Side-chain edits in a minibinder against an NTF2-related export protein

The target was an NTF2-related export protein from the leotiomyceta fungi: MADFESIASTPPTHNPTINHGTDQPAEQFVEFYYKAFDSDRNSLAALYGHDSMLTFEASPSQGVGNIIQKLQELPFKQVQHQVATLDAQPSDERGGILVVVSGALLVEEERRPMSYAQTFQLKPRDGSYYVFNDVFRLVYPAA

The starting binder had 94 residues: SLKEQILRHINEAIRLAERQIREGKNPGETAFQMIENAYAIARKVSGKDKKLLKLIKETLELLFDAYYDPDPTKEDFEKILKGLKDIRKEIEKQ

Here is the predicted structure of the unmutated complex.
């Protein structure tokens, strides 16, 4: 009985066949992205381009230089991203991927996780992907 | 100067707290912005300034409590504002 859920741990079938070509690249990219972010966020420069945009908590930055500066200016040096859900689908007819992540962020000494949502629009580049759009939001408790 | 940078952060946090008390909108986001400013101050304060670091830690505890509260009150932010003003007063003594 308990092993049925682990065997069927793939996302619920709500006609996911449209997204099969995007799920594995998106999962691999997000795993790489958060590992790099949490260990050495300067290394993320390789994943952005001059045409990339980041909006972090309503604060927009455009271009790899400004984006990395924004991430470096964040006062949190110790962070750990945990992924709870990941959805991916084509963003266009040219191989782009829209990725939506929800999860928990651990910040510094605070033991309580902060809920977050992050949306990436990935574009193909040199046999891999780069981040064209990036929107990050903490998910605040609502009254 | 370093002191000017610290004062900008504390004054922004105070402005945010006062706006929250006055308007009551988006308390979680407002708490997070104040947390950001508090950590920015903590990174600029000498580790030897134990009194200031203690005031910051106490205010951060109140801020995180407000952040995780789905319905924080004006009183919660008034306590935070008092903590922020105590921090500013301590900075201004130095």
């Amino acid at each position: 009985m308990a092993d049925f859920e682990s065997i069927a741990s793939t996302p619920p079938t709500h006609n996911p066949t449209i997204n099969h070509g995007t799920d594995q690249p998106a999962e691999q990219f997000v795993e790489f992205y958060y590992k790099a972010f949490d260990s050495d966020r300067n290394s993320l420069a390789a994943l952005y381009g001059h045409d990339s945009m980041l909006t972090f908590e309503a604060s927009p930055s455009q271009g790899v230089g400004n984006i990395i500066q924004k991430l470096q200016e964040l006062p949190f040096k110790q962070v750990q991203h945990q992924v709870a859900t990941l959805d991916a689908q084509p963003s266009d007819e040219r191989g782009g991927i829209l990725v939506v992540v929800s999860g928990a962020l651990l910040v510094e000494e605070e033991r309580r996780p902060m809920s977050y949502a992050q949306t990436f629009q990935l574009k193909p580049r040199d046999g891999s992907y780069y981040v064209f759009n990036d929107v990050f939001r903490l998910v605040y408790p609502a009254a | 100067s370093l002191k000017e940078q610290i004062l900008r952060h504390i004054n922004e946090a105070i402005r945010l707290a006062e706006r929250q008390i006055r308007e009551g909108k988006n308390p979680g986001e407002t708490a997070f912005q104040m947390i950001e400013n508090a950590y920015a101050i903590a990174r600029k304060v000498s580790g030897k300034d134990k009194k200031l670091l203690k005031l910051i830690k106490e205010t951060l505890e109140l801020l995180f409590d407000a952040y995780y509260d789905p319905d924080p009150t004006k009183e919660d932010f008034e306590k935070i504002l008092k903590g922020l003003k105590d921090i500013r007063k301590e900075i201004e003594k130095q």

The site combined strand and loop residues of the target. The binder's second helix lay against a nonpolar patch around target Pro75 and Phe76 and reached the charged Glu57 and Arg137. Its third helix covered target Glu110, Arg112, Pro113, Met114 and Tyr140, and the following loop met the target's C-terminal tail. Every structure and outcome described here came from prediction, and none was measured. Each candidate was made from the running best, initially the starting design, and compared with it.

The first candidate combined Tyr39Met and Tyr67Met, and its predicted affinity was far lower. Binder Tyr39, in the second helix, had rested against target Pro75, Phe76 and Glu108, and binder Tyr67, in the third, against target Met114 and Tyr140. The variant could not be placed reliably. Flexible methionines may have been poor substitutes for flat rings, though neither edit could be blamed individually.

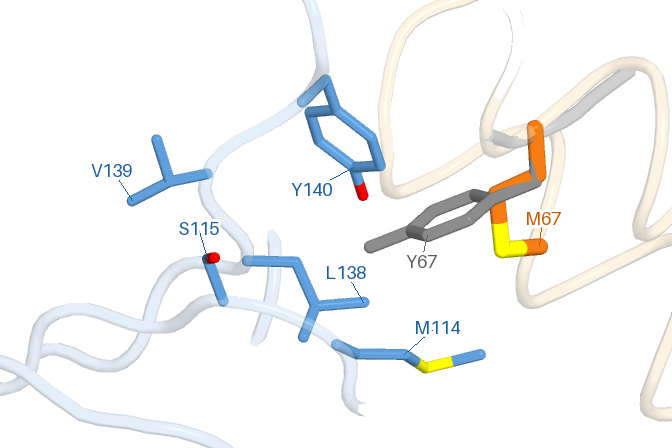
Tyr67Met is shown laid onto the earlier design's pose, with the old side chain in gray, the new one in orange and target residues, including Met114, Leu138 and Tyr140, in blue. These views use one predicted model apiece and draw its polar contacts as dashes; only those that persist from model to model count as bonds in the text.

Asp65Ser with Asp69Glu made the design far less likely to bind, by the model. Binder Asp65, in the third helix, had formed a salt bridge with target Arg112, whereas binder Asp69, in the loop, had only grazed target Pro141. No dependable complex emerged. Loss of the charge pair was the likelier cause, but it was not tested alone.

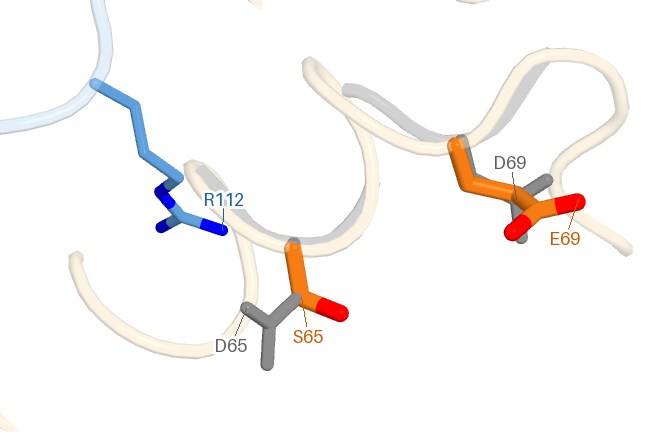
Asp65Ser and Asp69Glu are overlaid on the earlier pose, with target Arg112.

The next candidate carried Ile35Val, and predicted affinity fell steeply. This second-helix isoleucine had leaned on target Phe76, and with valine the binder's position became uncertain. The shorter side chain may have failed to reach the ring, although so modest a contact hardly explained so large a loss.

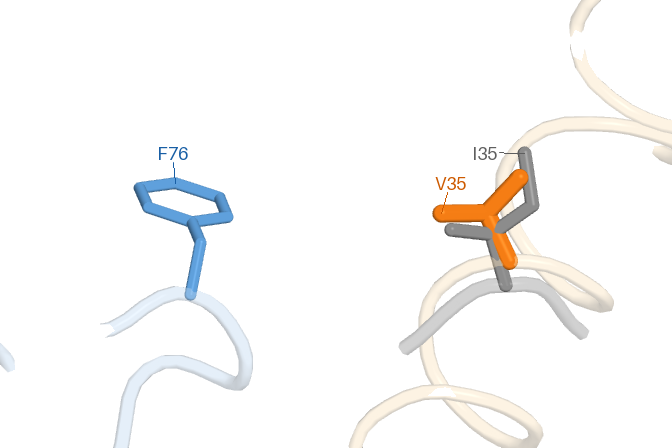
Ile35Val is shown with target Phe76.

Glu29Ile also gave a far lower predicted affinity. In the second helix, binder Glu29 had paired with target Arg137 and lain against Tyr140, while sitting near the like charge of target Glu57. Isoleucine removed the charge, and the model found no convincing arrangement. The salt bridge was plausibly worth more than relief from the repulsion.

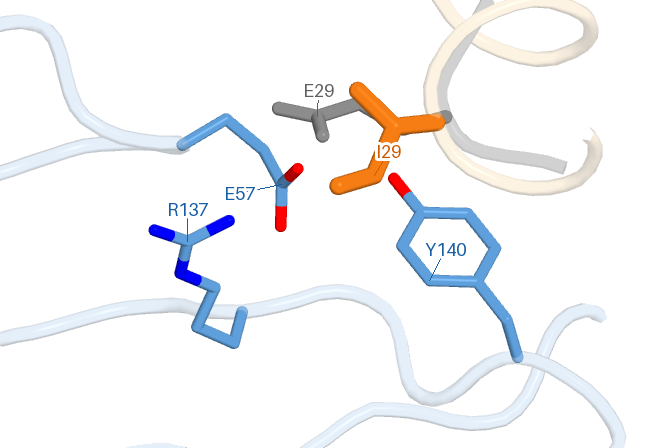
Glu29Ile is shown with target Glu57, Arg137 and Tyr140.

With Arg43Gly and Tyr67Trp, modelled binding became far less likely. Binder Arg43, in the second helix, had hydrogen-bonded to the backbone of target Pro75 and touched Lys77. Glycine has no side chain and tends to loosen helices, while tryptophan may have been too bulky beside target Met114 and Tyr140. Either could have accounted for the lack of a reliable pose.

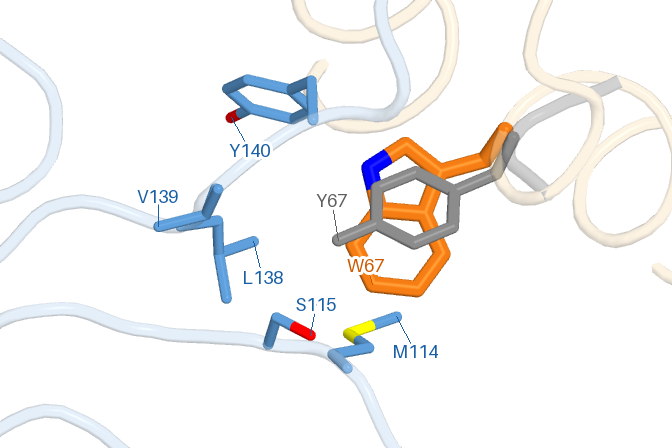
Tyr67Trp is overlaid on the earlier pose, near target Met114, Leu138 and Tyr140.

Arg43Asn raised the predicted affinity and became the running best. Asparagine kept the hydrogen bond to the backbone of target Pro75 and the contact with Lys77, giving up only the packing against the proline. A short neutral amide may have made the same bond at a smaller cost in flexibility, without putting a positive charge beside the target's lysine.

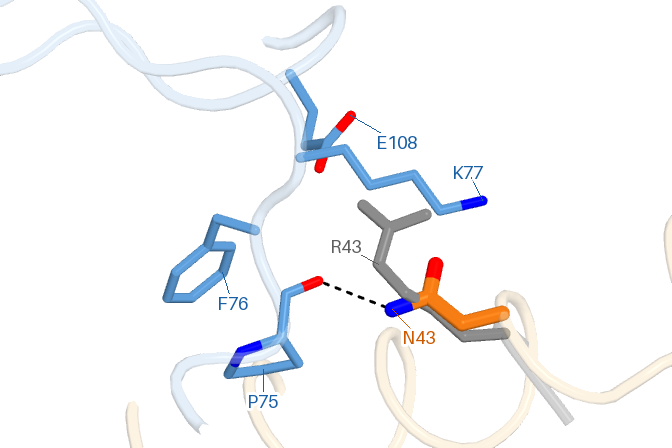
Arg43Asn is shown with target Pro75, Phe76, Lys77 and Glu108.

Pro70Gly left the design far less likely to bind, by the model. This loop proline had brushed target Pro141, Ala142 and Ala143. Glycine made no lasting contact, and binder Tyr39 also lost its packing against target Glu108. Since the proline's contacts were light, its greater contribution was probably to restrain the loop.

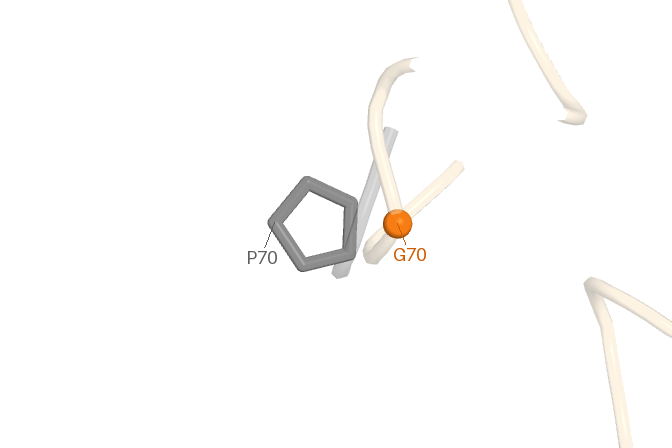
Pro70Gly is shown with the old binder laid onto the new pose and no target residue close enough to draw.

For Glu29Trp together with Tyr67Trp, predicted affinity was far lower. The first edit removed the salt bridge to target Arg137, and the second enlarged a ring that had fitted against target Met114, Leu138 and Tyr140. With no trustworthy pose, the effects of lost charge and added bulk could not be separated.

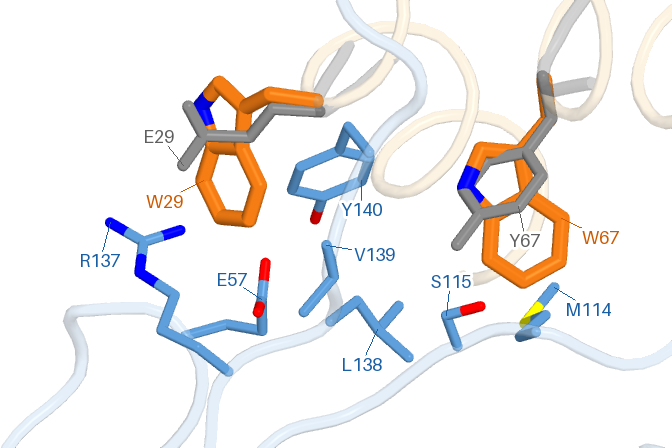
Tyr67Trp and Glu29Trp are overlaid on the earlier pose, with target Glu57, Met114, Arg137 and Tyr140.

The candidate with Glu36Leu and Tyr68Phe was more likely to bind, by the model, and both edits joined Asn43 in the running best. In the second helix, Leu36 covered target Pro75 and Phe76 as glutamate had, presumably suiting that nonpolar surface better. In the third, Phe68 gave up tyrosine's hydrogen bonds to the backbone of target Arg112 and Pro113, stayed against both residues and Glu110, and added Met114. Elsewhere, binder Phe32 gained target Phe56 and Glu57, while binder Phe64 lost Met114.

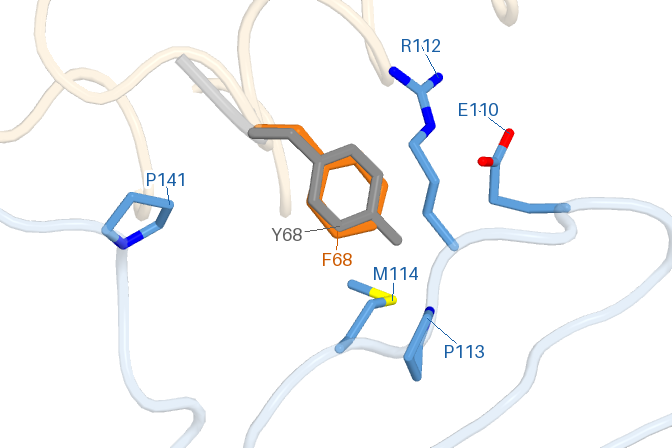
Tyr68Phe is shown with target Glu110, Arg112, Pro113 and Met114.

Pairing Glu29Ala with Ile35Glu lowered predicted affinity greatly. Alanine could not form the salt bridge with target Arg137, and glutamate put a charge where binder Ile35 had lightly touched target Phe76. The binder had no well-defined placement, and either edit might have been responsible.

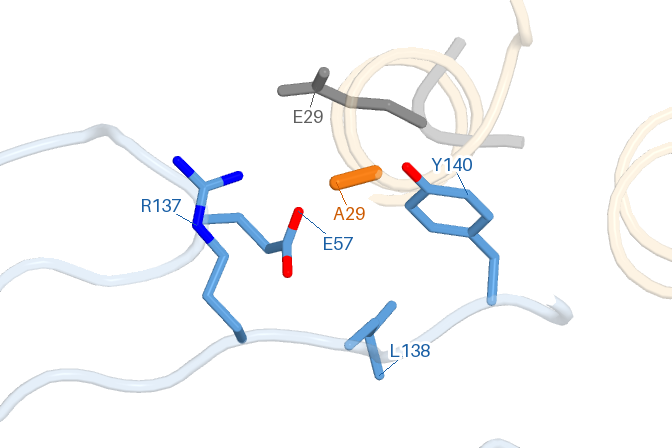
Glu29Ala is shown with target Glu57, Arg137, Leu138 and Tyr140.

Tyr67Phe, made alone, rendered binding far less likely in the model. The tyrosine had nestled against target Met114, Leu138 and Tyr140, and removing just its hydroxyl left no credible complex. No hydrogen bond to the target had been seen for that group, so the contacts did not explain its importance.

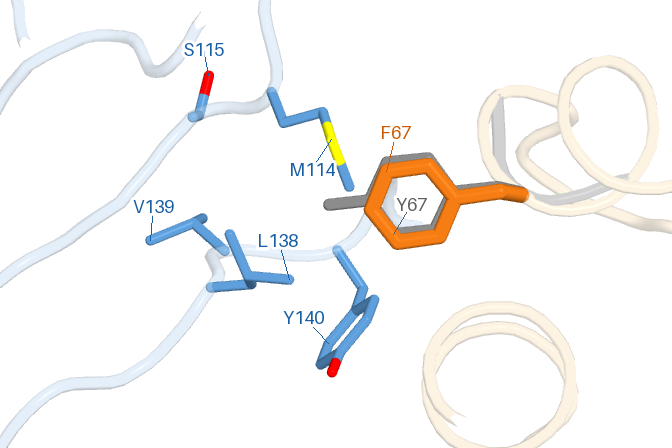
Tyr67Phe is overlaid on the earlier pose, beside target Met114, Leu138 and Tyr140.

Ile6Lys gave a higher predicted affinity and was carried forward in the running best. The position lay in the binder's first helix, where neither residue made sustained contact with the target. An effect on the binder's own fold or surface charge was possible, but the interface offered no direct explanation.

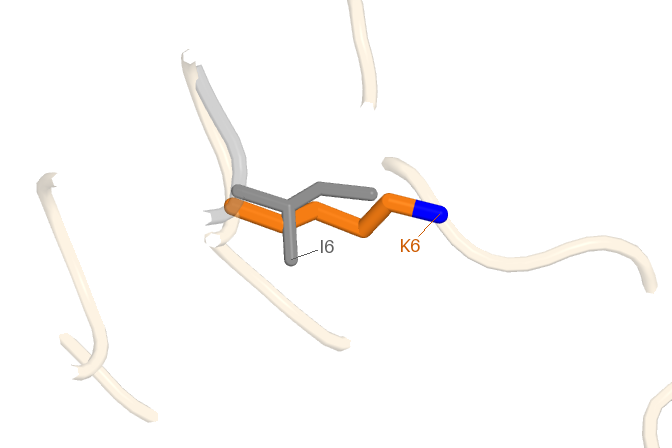
Ile6Lys is shown with no target residue near enough to draw.

With Phe64His and Phe68Asp, both in the third helix, predicted affinity dropped sharply. His64 kept the contact with target Glu110 and added Arg112, but Asp68 only skimmed target Arg112, Pro113 and Pro141 where the ring had packed broadly. Binder Phe32 gained target Tyr140, and binder Tyr39 lost a hydrogen bond that it made to target Glu109 in the running best. Replacing a ring with a small acid near target Glu110 seemed the larger fault, though it was not isolated.

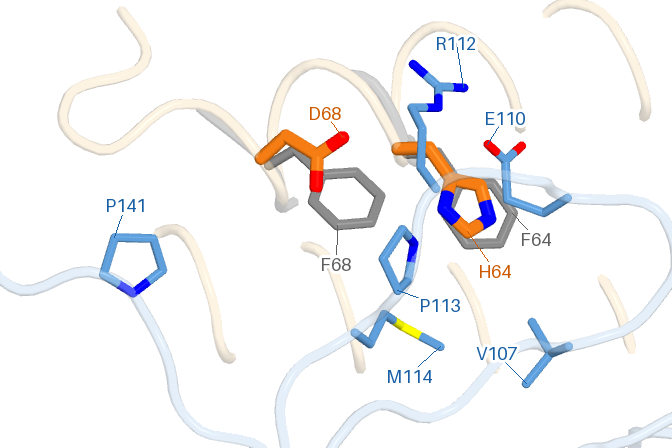
Phe68Asp and Phe64His are shown with target Glu110, Arg112, Pro113 and Met114.

Phe32Trp made the design less likely to bind, by the model. From the second helix, Phe32 had reached target Phe56, Glu57, Phe76, Met114 and Leu138. Tryptophan lost Phe56 and Glu57 while keeping the rest, and binder Asn43 came away from target Lys77. The larger ring probably sat less well and shifted the helix.

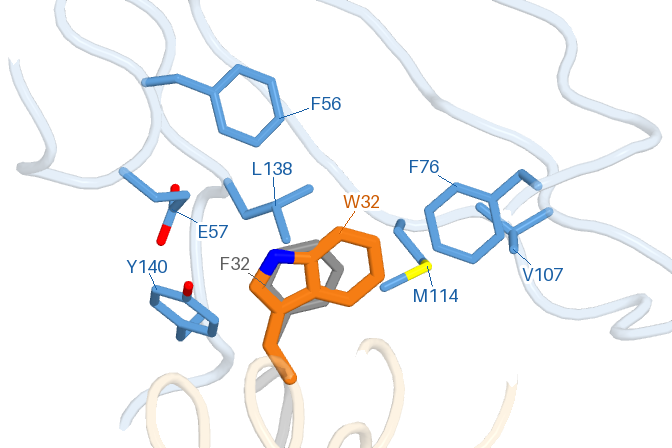
Phe32Trp is shown among target Phe56, Glu57, Phe76, Met114 and Leu138.

Asn43Ser and Phe64Val together produced a far lower predicted affinity. Binder Asn43 had bonded to the backbone of target Pro75, and binder Phe64 had rested on target Glu110. The variant could not be positioned with any certainty. Serine may have been too short for the bond, or the small, beta-branched valine may have suited the third helix poorly.

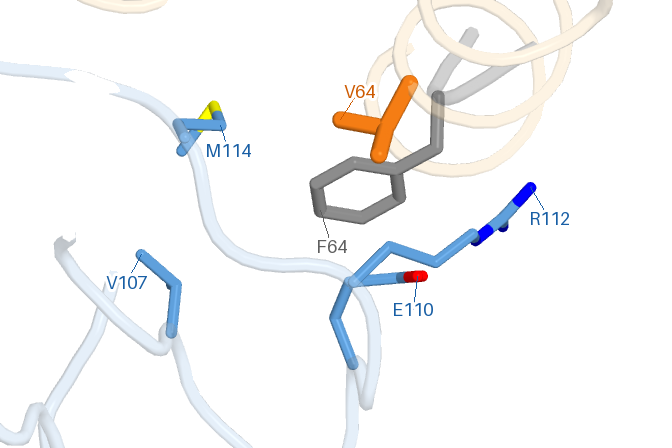
Phe64Val is shown with target Val107, Glu110, Arg112 and Met114.

Pro70Val with Asp71Asn left predicted affinity about the same, and the running best was retained. Binder Pro70 had by now settled against target Pro141 and Ala142. Valine merely grazed these and Ala143, while binder residue 71 brushed Ala143 in either form. Binder Phe32 also lost target Phe56 and Glu57, which suggested that those contacts alone had not explained the Phe32Trp result. Valine may have restrained the loop in a way glycine could not.

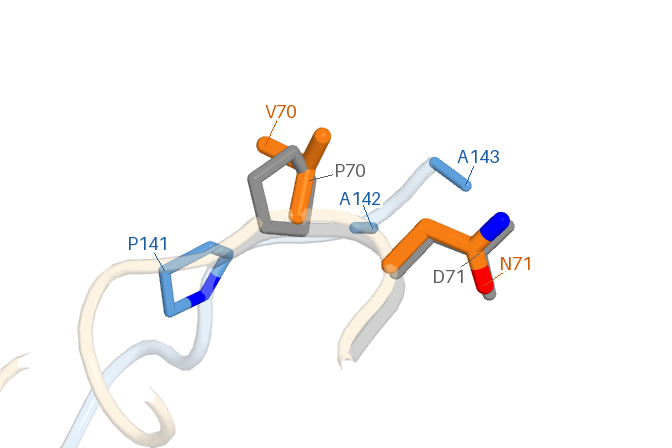
Pro70Val and Asp71Asn are shown with target Pro141, Ala142 and Ala143.

Glu29Leu lowered the predicted affinity. Leucine stayed against target Tyr140 but lost the salt bridge to Arg137. Binder Phe32 also parted from target Glu57, and binder Tyr39 lost its bond to target Glu109. The charge pair again appeared to matter, and leucine's better fit to a helix may have made this loss milder than the earlier one with isoleucine.

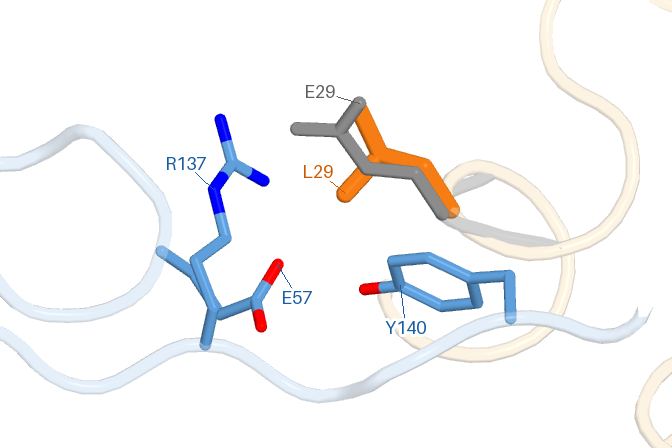
Glu29Leu is shown with target Glu57, Arg137 and Tyr140.

Phe68Tyr, a return to the starting residue, was less likely to bind, by the model. Tyrosine regained a hydrogen bond to the backbone of target Arg112 but lost Met114, and the bond from binder Tyr39 to target Glu109 disappeared. Because binder Leu36 stayed in place, this candidate isolated a benefit of phenylalanine at position 68, where nonpolar packing apparently counted for more than a hydrogen bond.

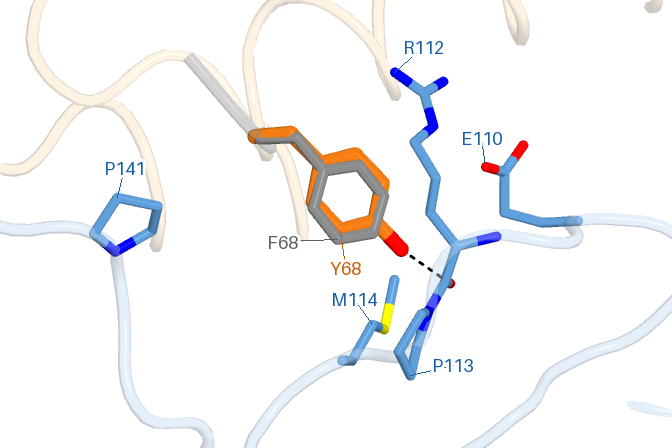
Phe68Tyr is shown with target Glu110, Arg112, Pro113 and Met114.

After Phe64Leu, predicted affinity was essentially unchanged, and the edit was not kept. Leucine lay against target Glu110 as phenylalanine had, so an aromatic ring seemed unnecessary there. Binder Tyr39 again lost its hydrogen bond to target Glu109, implying that this bond mattered little by itself.

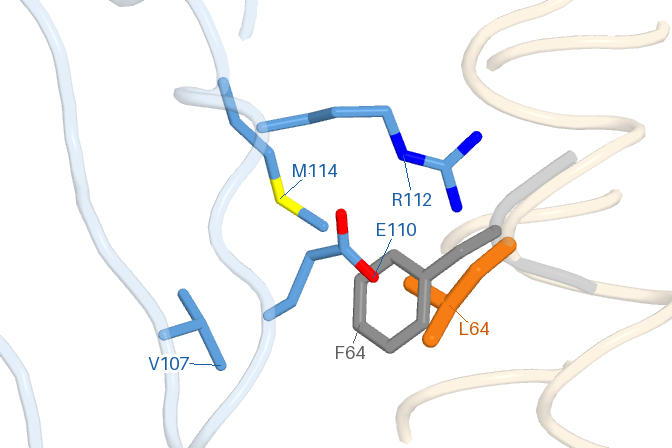
Phe64Leu is shown with target Val107, Glu110, Arg112 and Met114.

The best design overall carried Ile6Lys, Glu36Leu, Arg43Asn and Tyr68Phe. Its interface was modelled with confidence, and its predicted affinity was far higher than that of the start.

Its sequence was: SLKEQKLRHINEAIRLAERQIREGKNPGETAFQMILNAYAIANKVSGKDKKLLKLIKETLELLFDAYFDPDPTKEDFEKILKGLKDIRKEIEKQ

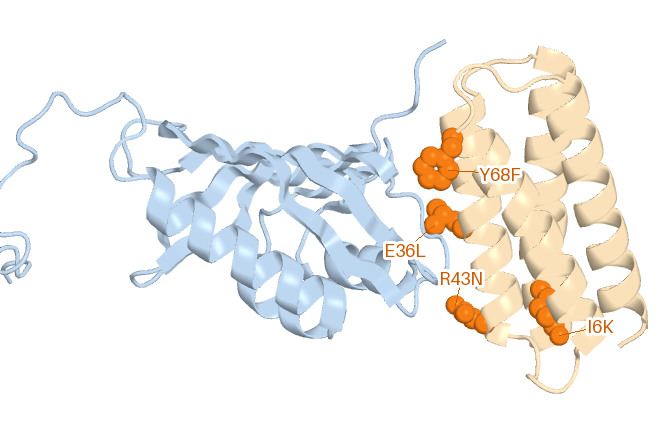
The whole final complex is shown with the target in pale blue, the binder in pale orange and the side chains that differ from the start as orange spheres.

The predictions favored a binder that laid closely fitted nonpolar side chains over target Pro75, Phe76, Met114, Leu138 and Tyr140. On the binder, phenylalanine was preferred to tryptophan at position 32 and to tyrosine at 68, isoleucine to valine at 35, and tyrosine to phenylalanine at 67. Binder Leu36 and Tyr39 covered the patch at target Pro75 and Phe76, though neither position was edited alone.

Around this core, the predictions favored binder Glu29 opposite target Arg137, a neutral Asn43 bonded to the backbone of target Pro75 and, less certainly, binder Asp65 opposite target Arg112. Binder position 64 accepted leucine, the loop accepted Val70 together with Asn71, and Lys6 helped for reasons the contacts did not reveal. The changes to avoid, by the model, were removing the salt-bridging acids, introducing tryptophan at the aromatic positions tested, putting glycine at position 70 and, on the evidence of paired edits, placing acids at 35 or 68.